# Designing a minibinder against the nucleotide pyrophosphatase NUDT15, one mutation at a time

The starting design is a 66-residue helical minibinder docked against NUDT15, a nucleotide triphosphate diphosphatase from Pseudomonas aeruginosa. Nothing here has been measured: structures come from a model, and binding effects are predictions made by scoring the interfaces it builds.

Target sequence: MSNAVGVGVAVIICREGRVLVGRRKGSHGEGAWAVPGGRLEFGETVEECARREVLEETGLRLGEITQCKLATNDIFASEGKHFVTLWALAKLEDDQAPTTLEPHKCHGWEWHHWDSIPQPHFLPLANLKRQHPPIPEGL

Starting binder sequence: GFSEEELPNMFYGQMLKVFLKQNPALLKDLEGKSREEMQAVLVEKAGNNPELYEEAMKKFREKIAQ

Backbone model:
Amino acid sequence: MSNAVGVGVAVIICREGRVLVGRRKGSHGEGAWAVPGGRLEFGETVEECARREVLEETGLRLGEITQCKLATNDIFASEGKHFVTLWALAKLEDDQAPTTLEPHKCHGWEWHHWDSIPQPHFLPLANLKRQHPPIPEGL
Amino acid sequence: GFSEEELPNMFYGQMLKVFLKQNPALLKDLEGKSREEMQAVLVEKAGNNPELYEEAMKKFREKIAQ
């Protein structure tokens, strides 16, 4: 198996002061809470990856996406995985409801305030919160 | 297994993944559409590319066979 470092995109979707999170299932970080996201594919921009992964996982159609000038270096030593995660922010200004389109990978989607997302946090989320304390506005 | 409510969502999700992987530009065509509208687009694309539809069905069956 290659020891290549992957690039991930994680999307903070905000609505009415809450962010969308789901509890992971069936992979590294099993049982931990994460925002939607996935691997950046060859030839994809960060915005394209964010829109695609969110659509594929939740069915949500996002409006404007801002790539945060934030990255986390996420070393999953026990699973032999390593990702640099790029973070994007989107506001959901309509009444769309997320759907669990990959129930084999996720126990469902919930809206939580940033400071009260249930534990445990998926490593990239934990790293983001430690390195870049609460993002105040827009959340 | 998965419930009767989960199965249609899983298949729809698998269709999205397969068709978007083959044609990333489809993502732009789906912007602003309702779920029903997006499903209609995928049905039309499946009619024009039955091999991709069969790939989506195969992957869906693999996921539900866990």
């Amino acid at each position: 198996m290659s020891n290549a470092v992957g690039v991930g995109v994680a999307v903070i979707i905000c609505r009415e002061g809450r962010v969308l999170v789901g509890r992971r299932k069936g992979s590294h970080g099993e049982g931990a809470w994460a925002v939607p996201g996935g691997r950046l594919e060859f030839g994809e921009t960060v915005e394209e990856c964010a829109r695609r992964e969110v659509l594929e996982e939740t069915g949500l159609r996002l409006g404007e996406i801002t790539q945060c000038k934030l990255a986390t270096n996420d070393i999953f030593a026990s699973e032999g995985k390593h990702f640099v995660t790029l973070w994007a922010l989107a506001k959901l200004e309509d009444d769309q409801a997320p759907t669990t389109l990959e129930p084999h990978k996720c126990h469902g989607w919930e809206w939580h305030h940033w400071d009260s997302i249930p534990q445990p946090h998926f490593l990239p989320l934990a790293n983001l919160k430690r390195q870049h304390p609460p993002i105040p506005e827009g959340l | 297994g998965f419930s009767e409510e989960e199965l249609p969502n899983m298949f729809y999700g698998q269709m999205l993944k397969v068709f978007l992987k083959q044609n990333p530009a489809l993502l732009k065509d789906l912007e602003g559409k309702s779920r029903e509208e997006m499903q209609a687009v995928l049905v039309e694309k499946a009619g024009n590319n039955p091999e991709l539809y069969e790939e989506a069905m195969k992957k869906f069956r693999e996921k539900i066979a866990q």

The binder lies across two kinds of surface. One is a target helix presenting E48, R51, R52, L55 and E56, with R61 in the loop just after it. The other is the loop running from T99 to K105.

The binder's F2, E6 and M10 rest on target P103, and F2 also covers H104. N9 sits against T99 and L101, with Y12 on L101 as well. Further along the first helix, L16 meets L55, L20 lies on E56, and K17 forms salt bridges with E56 and E102 despite having K105, another positive charge, nearby.

The second helix brings L27 to E48, R51 and R52, while E31 makes a salt bridge with R51. The backbone of K33 hydrogen-bonds to R61. M38, on the third helix, contacts L55 and R61, and K63, on the fourth, reaches H104.

Each candidate below is built on the incumbent, the best design up to that point.

## 1. E to Q at position 6, L to A at position 20

Both mutations fall on the binder's first helix. E6 rests on target P103, and L20 lies against E56. The first swaps a negative charge for a neutral polar group; the second trims a large nonpolar side chain to a small one.

Computed binding goes down sharply, and the starting design remains the incumbent. The model no longer places this candidate with confidence, so there are no new contacts to interpret. Losing nonpolar bulk at position 20 may contribute, but the pair can't be separated.

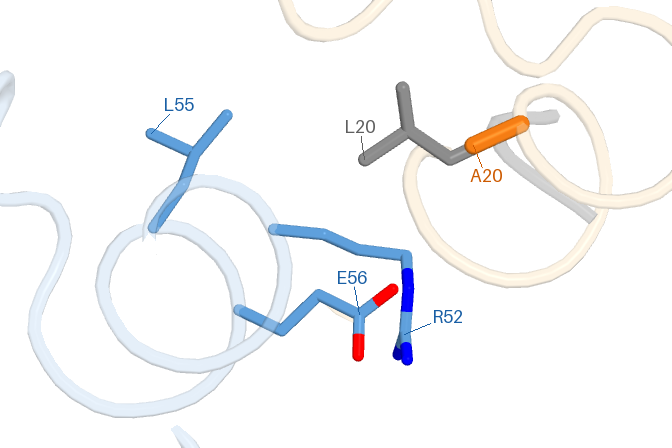
L to A at position 20, laid onto the earlier design's pose, near target R52, L55 and E56; the old side chain is gray, the new one orange and the target's residues blue. In every panel, a dashed line is a polar contact in that particular model; only those that persist from model to model count as bonds in the text.

## 2. F to W at position 2, M to Q at position 38

F2, in the binder's opening loop, covers target P103 and H104. M38, on the third helix, contacts L55 and R61. One mutation enlarges an aromatic ring; the other replaces a nonpolar side chain with a polar one.

This candidate is predicted to strengthen binding, by a plain margin, and becomes the incumbent with both mutations. W2 keeps P103 and H104, Q38 has only slight contact with L55 and R61, and the unchanged E31 now also lies against R51. The larger aromatic surface at position 2 probably suits the proline and histidine, though the test doesn't show which mutation matters.

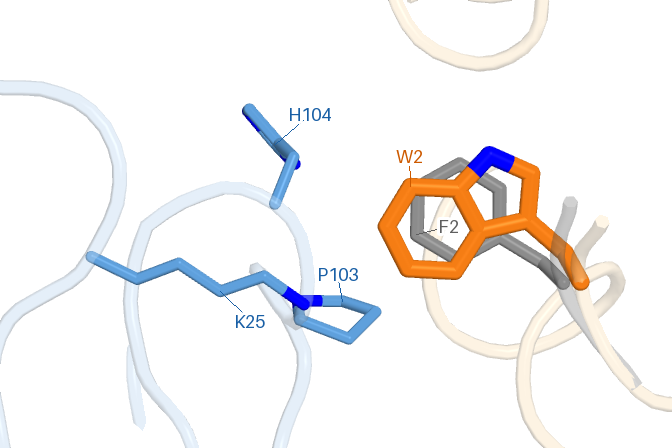
F to W at position 2, with target K25, P103 and H104.

## 3. K to L at position 17

K17 is on the first helix, where it lies along target E56 and forms salt bridges with E56 and E102. K105 is a like charge close by. Leucine is nonpolar and can't form either salt bridge.

Computed binding falls a long way, so the incumbent stands. The candidate has no reliably predicted pose, which leaves its contacts unknown. The likely reason is the loss of a positive charge between two target glutamates.

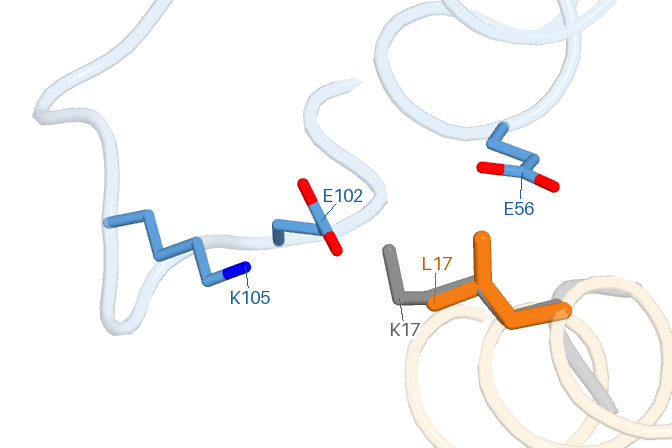
K to L at position 17, laid onto the earlier design's pose, with target E56, E102 and K105.

## 4. R to Q at position 35

R35 sits on the third helix, at the margin of the interface, with only light contact to target R61, T99 and L101. Glutamine is shorter and uncharged.

The candidate is predicted to weaken binding greatly, and the incumbent is kept. Q35 still grazes R61 and T99 but not L101, while the binder's L20 gains contact with E56. Changes this small don't account for so large a drop, and the contacts offer no better explanation.

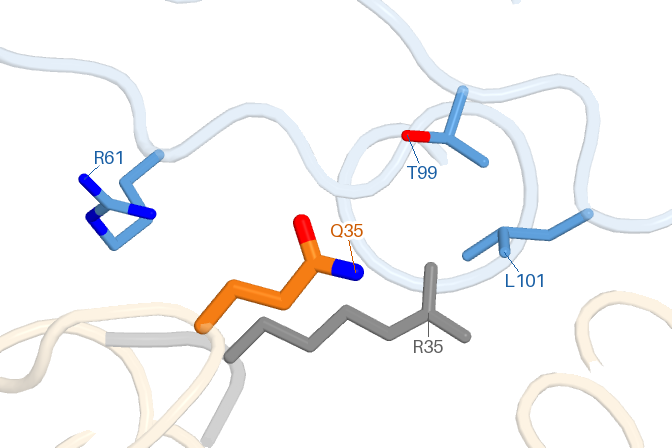
R to Q at position 35, with target R61, T99 and L101.

## 5. E to R at position 6

E6 is back under test, this time alone. In the incumbent it rests on target P103, next to the area W2 covers. Arginine is longer and reverses the charge.

Computed binding drops heavily; the incumbent is unchanged. R6 has no lasting contact with the target, and W2 loses both P103 and H104. The longer, oppositely charged side chain may be poorly suited to this end of the interface, but the contacts show only what is lost, not why.

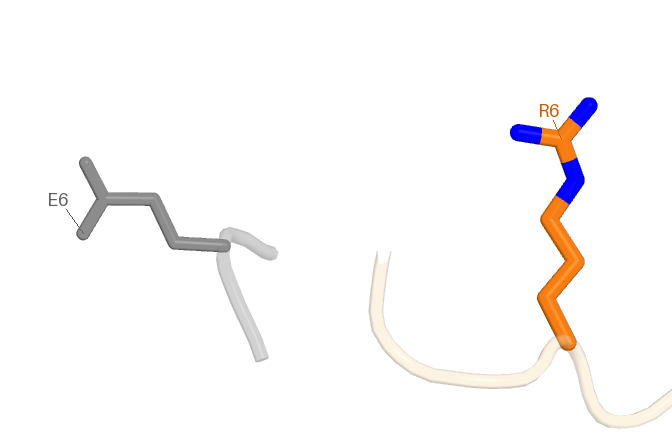
E to R at position 6, with the old binder laid onto the new pose; no target residue is close enough to be drawn.

## 6. L to M at position 27, K to W at position 63

L27, on the second helix, lies against target R51 and R52. K63, on the fourth, touches H104. Methionine is a flexible nonpolar replacement for leucine, while tryptophan trades lysine's charge for a bulky aromatic ring.

Predicted binding is much weaker, and the incumbent holds its place. Yet the new side chains touch more of the target: M27 keeps both arginines and adds L55, and W63 keeps H104 and adds K105. Elsewhere, E31 no longer lies against R51. The contacts don't explain the size of the loss, nor say which mutation is responsible.

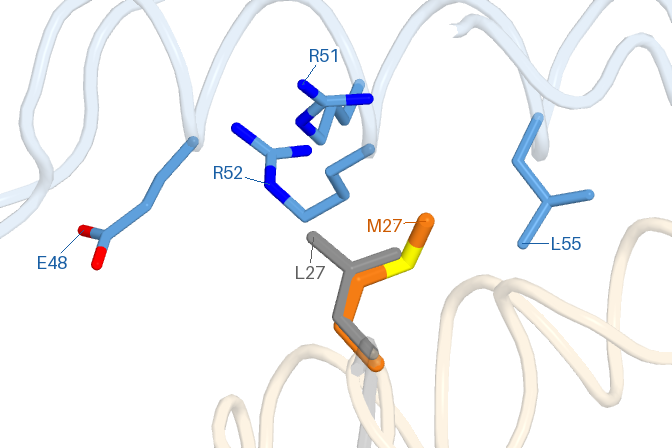
L to M at position 27, with target E48, R51, R52 and L55.

## 7. S to R at position 34, Q to L at position 38

S34 is in the loop before the third helix and makes slight contact with target R61. Q38, within that helix, lightly touches L55 and R61. The candidate puts a positive charge at 34 and a nonpolar side chain at 38.

Computed binding goes down by a large amount, leaving the incumbent in place. No trustworthy pose emerges, so the new contacts can't be described. Placing an arginine near the target's own R61 may cause repulsion, but the leucine could equally be at fault.

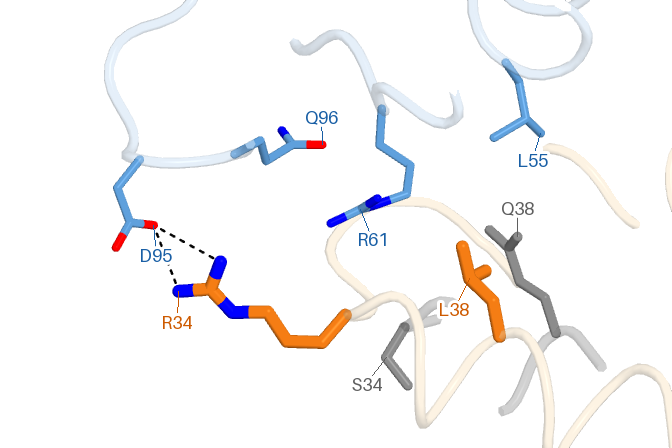
S to R at position 34 and Q to L at position 38, with target L55, R61, D95 and Q96.

## 8. W to Q at position 2, N to T at position 9

W2 covers target P103 and H104. N9, on the first helix, fits against T99 and L101. Here the aromatic ring gives way to a polar chain, and asparagine to the smaller, branched threonine.

The candidate is predicted to bind far less well, and the incumbent carries on. Its interface isn't modelled with confidence, so neither new side chain can be assigned contacts. Loss of the aromatic surface over P103 and H104 is a reasonable suspect, with the change at position 9 an unresolved second one.

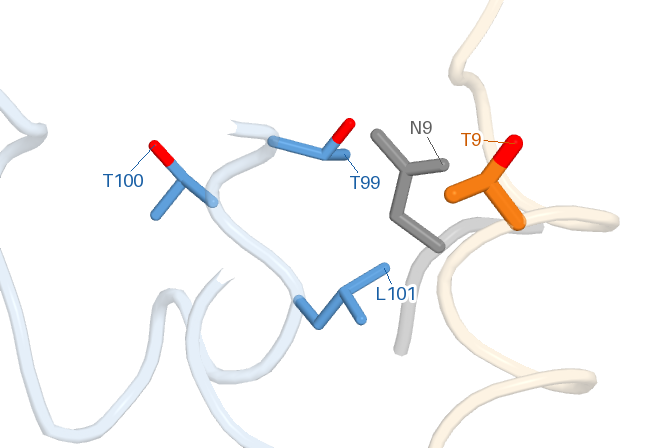
N to T at position 9, with target T99, T100 and L101.

## 9. E to M at position 31

E31, on the second helix, both lies against target R51 and forms a salt bridge with it. Methionine gives up that charge pairing for a flexible nonpolar side chain.

Computed binding goes up plainly, and M31 joins the incumbent. The new residue keeps its contact with R51 and extends to L55 and R61. The wider nonpolar contact, particularly with L55, probably more than repays the lost salt bridge.

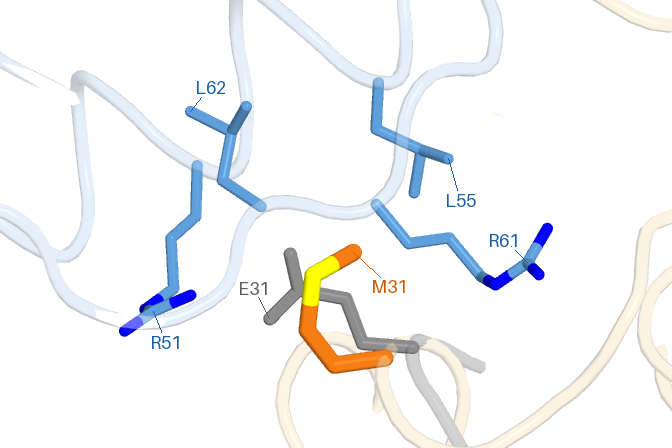
E to M at position 31, with target R51, L55, R61 and L62.

## 10. K to A at position 63

K63, near the end of the fourth helix, contacts target H104. Alanine removes the charge and most of the side chain's length.

This mutation is predicted to strengthen binding, again by a plain margin, and A63 is carried forward. Even the short side chain still meets H104. Perhaps a small, neutral residue fits here at less cost than a long charged one.

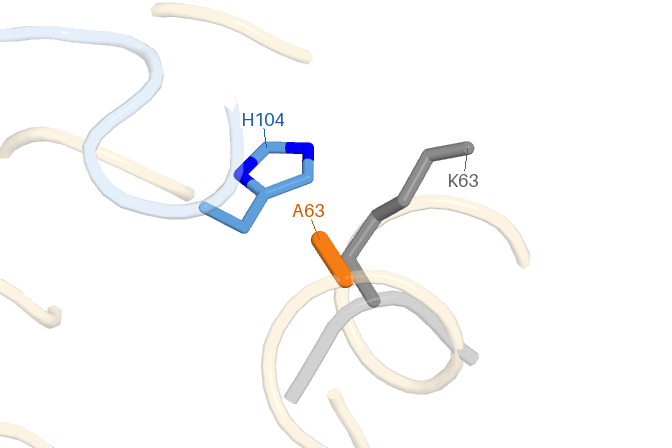
K to A at position 63, with target H104.

## 11. N to V at position 9, K to D at position 17

N9 sits against target T99 and L101. K17 lies along E56, with salt bridges to E56 and E102 and like-charged K105 nearby. Valine makes position 9 nonpolar, and aspartate reverses the charge at 17.

Predicted binding collapses, and the incumbent doesn't change. The model gives no dependable placement for either new side chain. A negative charge facing E56 and E102 should be repelled, which may explain much of the fall, but valine's share is unknown.

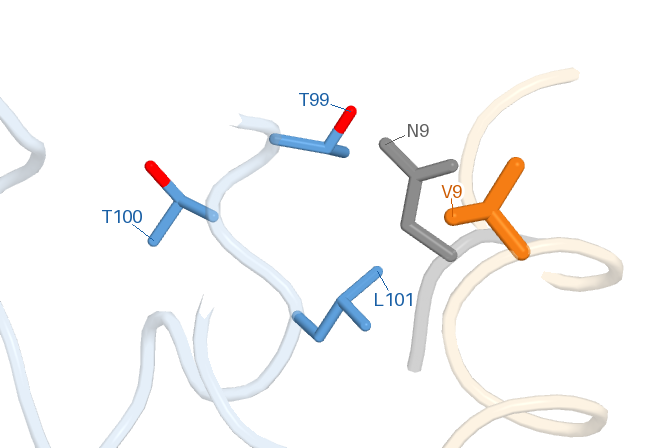
N to V at position 9, laid onto the earlier design's pose, with target T99, T100 and L101.

## 12. N to K at position 9

Position 9 is now changed by itself. N9 contacts target T99 and L101, and lysine would put a longer, positively charged side chain in the same place.

The mutation is predicted to weaken binding severely, so N9 stays in the incumbent. With no confident pose to inspect, the new contacts are unknown. Lysine's extra length and charge probably don't suit a spot where a compact polar residue meets a threonine and a leucine.

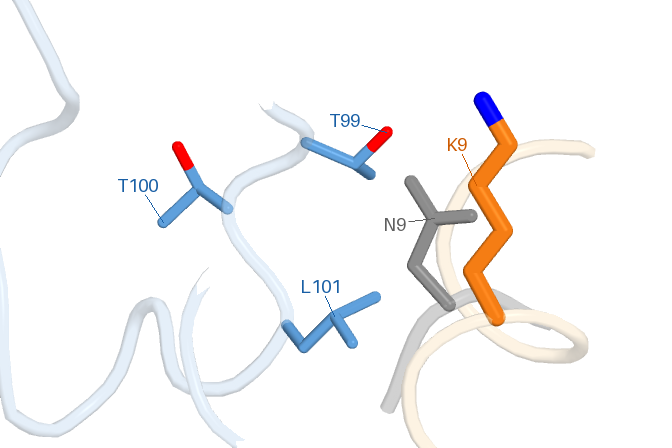
N to K at position 9, laid onto the earlier design's pose, with target T99, T100 and L101.

## 13. L to E at position 27

L27, on the second helix, spans target E48, R51 and R52. Glutamate could in principle attract the arginines, but it also brings a negative charge toward E48.

Computed binding falls steeply, and the incumbent keeps its leucine. E27 retains contact with E48 and R52, loses R51, and comes close to the target's E44, another negative charge. Repulsion from these glutamates is the likely problem.

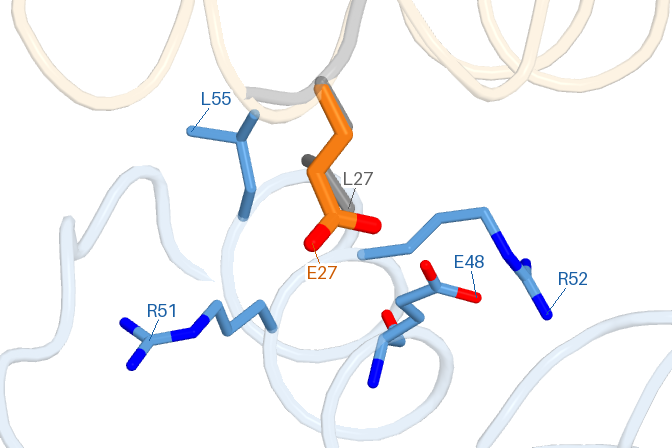
L to E at position 27, with target E48, R51, R52 and L55.

## 14. L to D at position 30

L30, also on the second helix, rests against target L55, one nonpolar side chain on another. Aspartate is shorter and negatively charged.

Binding is predicted to be far weaker, and the incumbent remains. D30 holds no steady contact with the target. Around it, L16 loses E56, L27 loses E48 and M31 loses R51, although L20 gains L55 and E56. A charged group is probably a poor substitute for leucine beside L55.

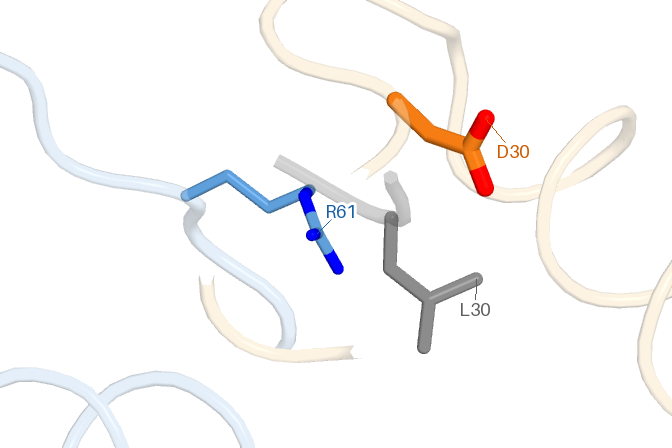
L to D at position 30, with the old binder laid onto the new pose and target R61 drawn.

## 15. S to N at position 34

S34, in the loop before the third helix, makes only slight contact with target R61. Asparagine is somewhat larger but still polar and uncharged.

Computed binding is essentially unchanged, so the incumbent keeps S34. N34 has the same slight contact with R61. One modest polar residue has replaced another at the edge of the interface, which fits the flat result.

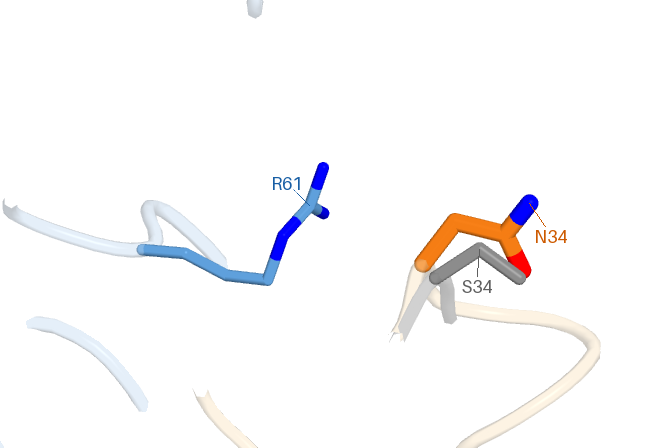
S to N at position 34, with target R61.

## 16. K to V at position 17

K17 still lies on target E56 and forms salt bridges with E56 and E102, near K105. Valine is shorter, nonpolar and uncharged.

The candidate is predicted to lose a great deal of binding, and K17 is retained. Its pose is too uncertain for contacts to be read. As with leucine here, the missing positive charge is the likeliest reason.

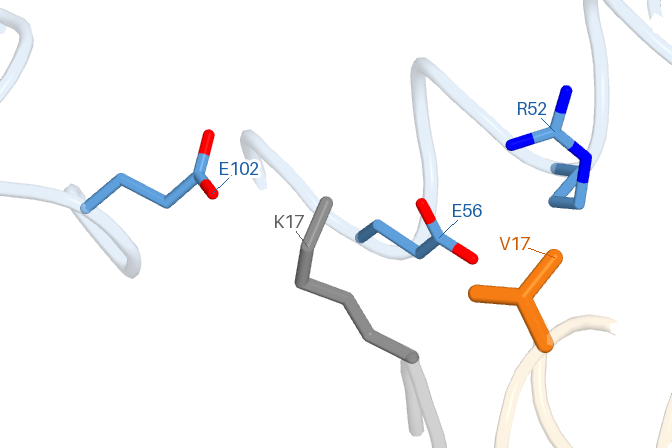
K to V at position 17, laid onto the earlier design's pose, with target R52, E56 and E102.

## The best design and what this target wants

The overall best is the incumbent from candidate 10, which carries W2, M31, Q38 and A63. Its computed binding is far better than the starting design's, and its interface is modelled with confidence.

Final binder sequence: GWSEEELPNMFYGQMLKVFLKQNPALLKDLMGKSREEQQAVLVEKAGNNPELYEEAMKKFREAIAQ

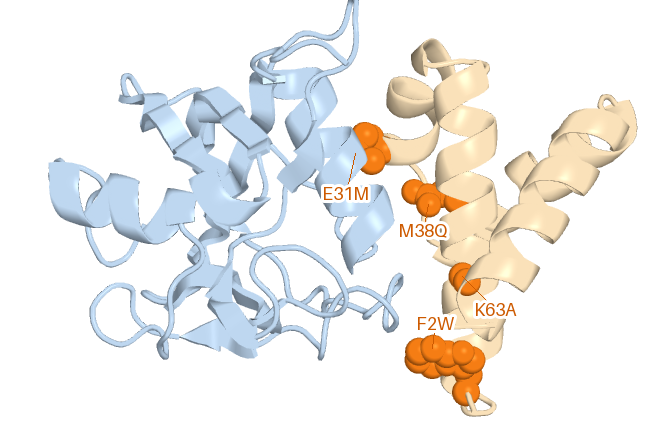
The whole final complex, with the target pale blue, the binder pale orange and the side chains that differ from the start as orange spheres.

The predictions favor a positive charge at position 17, between the target's E56 and E102. Leucine and valine each fail there alone, and aspartate fails alongside another mutation.

They also favor nonpolar side chains on the second helix, facing the target helix and R61. Leucine at 30 meets L55, methionine at 31 spans R51, L55 and R61, and leucine at 27 covers E48, R51 and R52. Negative charge does badly at 27 and 30, and at 31 methionine outscores glutamate even though a salt bridge is lost.

At the P103 and H104 end, a large aromatic residue at position 2 looks favorable, though both tests there included a second mutation. Alanine is enough at 63; tryptophan there was tried only alongside a change at 27. Asparagine is the safest choice at 9: lysine fails alone, while threonine and valine were tested only in pairs. Glutamate is best kept at 6, where arginine fails alone.

Some advice is less certain. Keep R35, although its contacts don't show why it matters. Position 34 tolerates serine or asparagine. Glutamine at 38 belongs to the best design, but its own effect was never isolated, nor was that of shortening L20.

Above all, the predictions warn against placing negative charge near E44, E48, E56 or E102, and against counting contacts alone: candidate 6 gained some at both mutated positions and still fell far behind.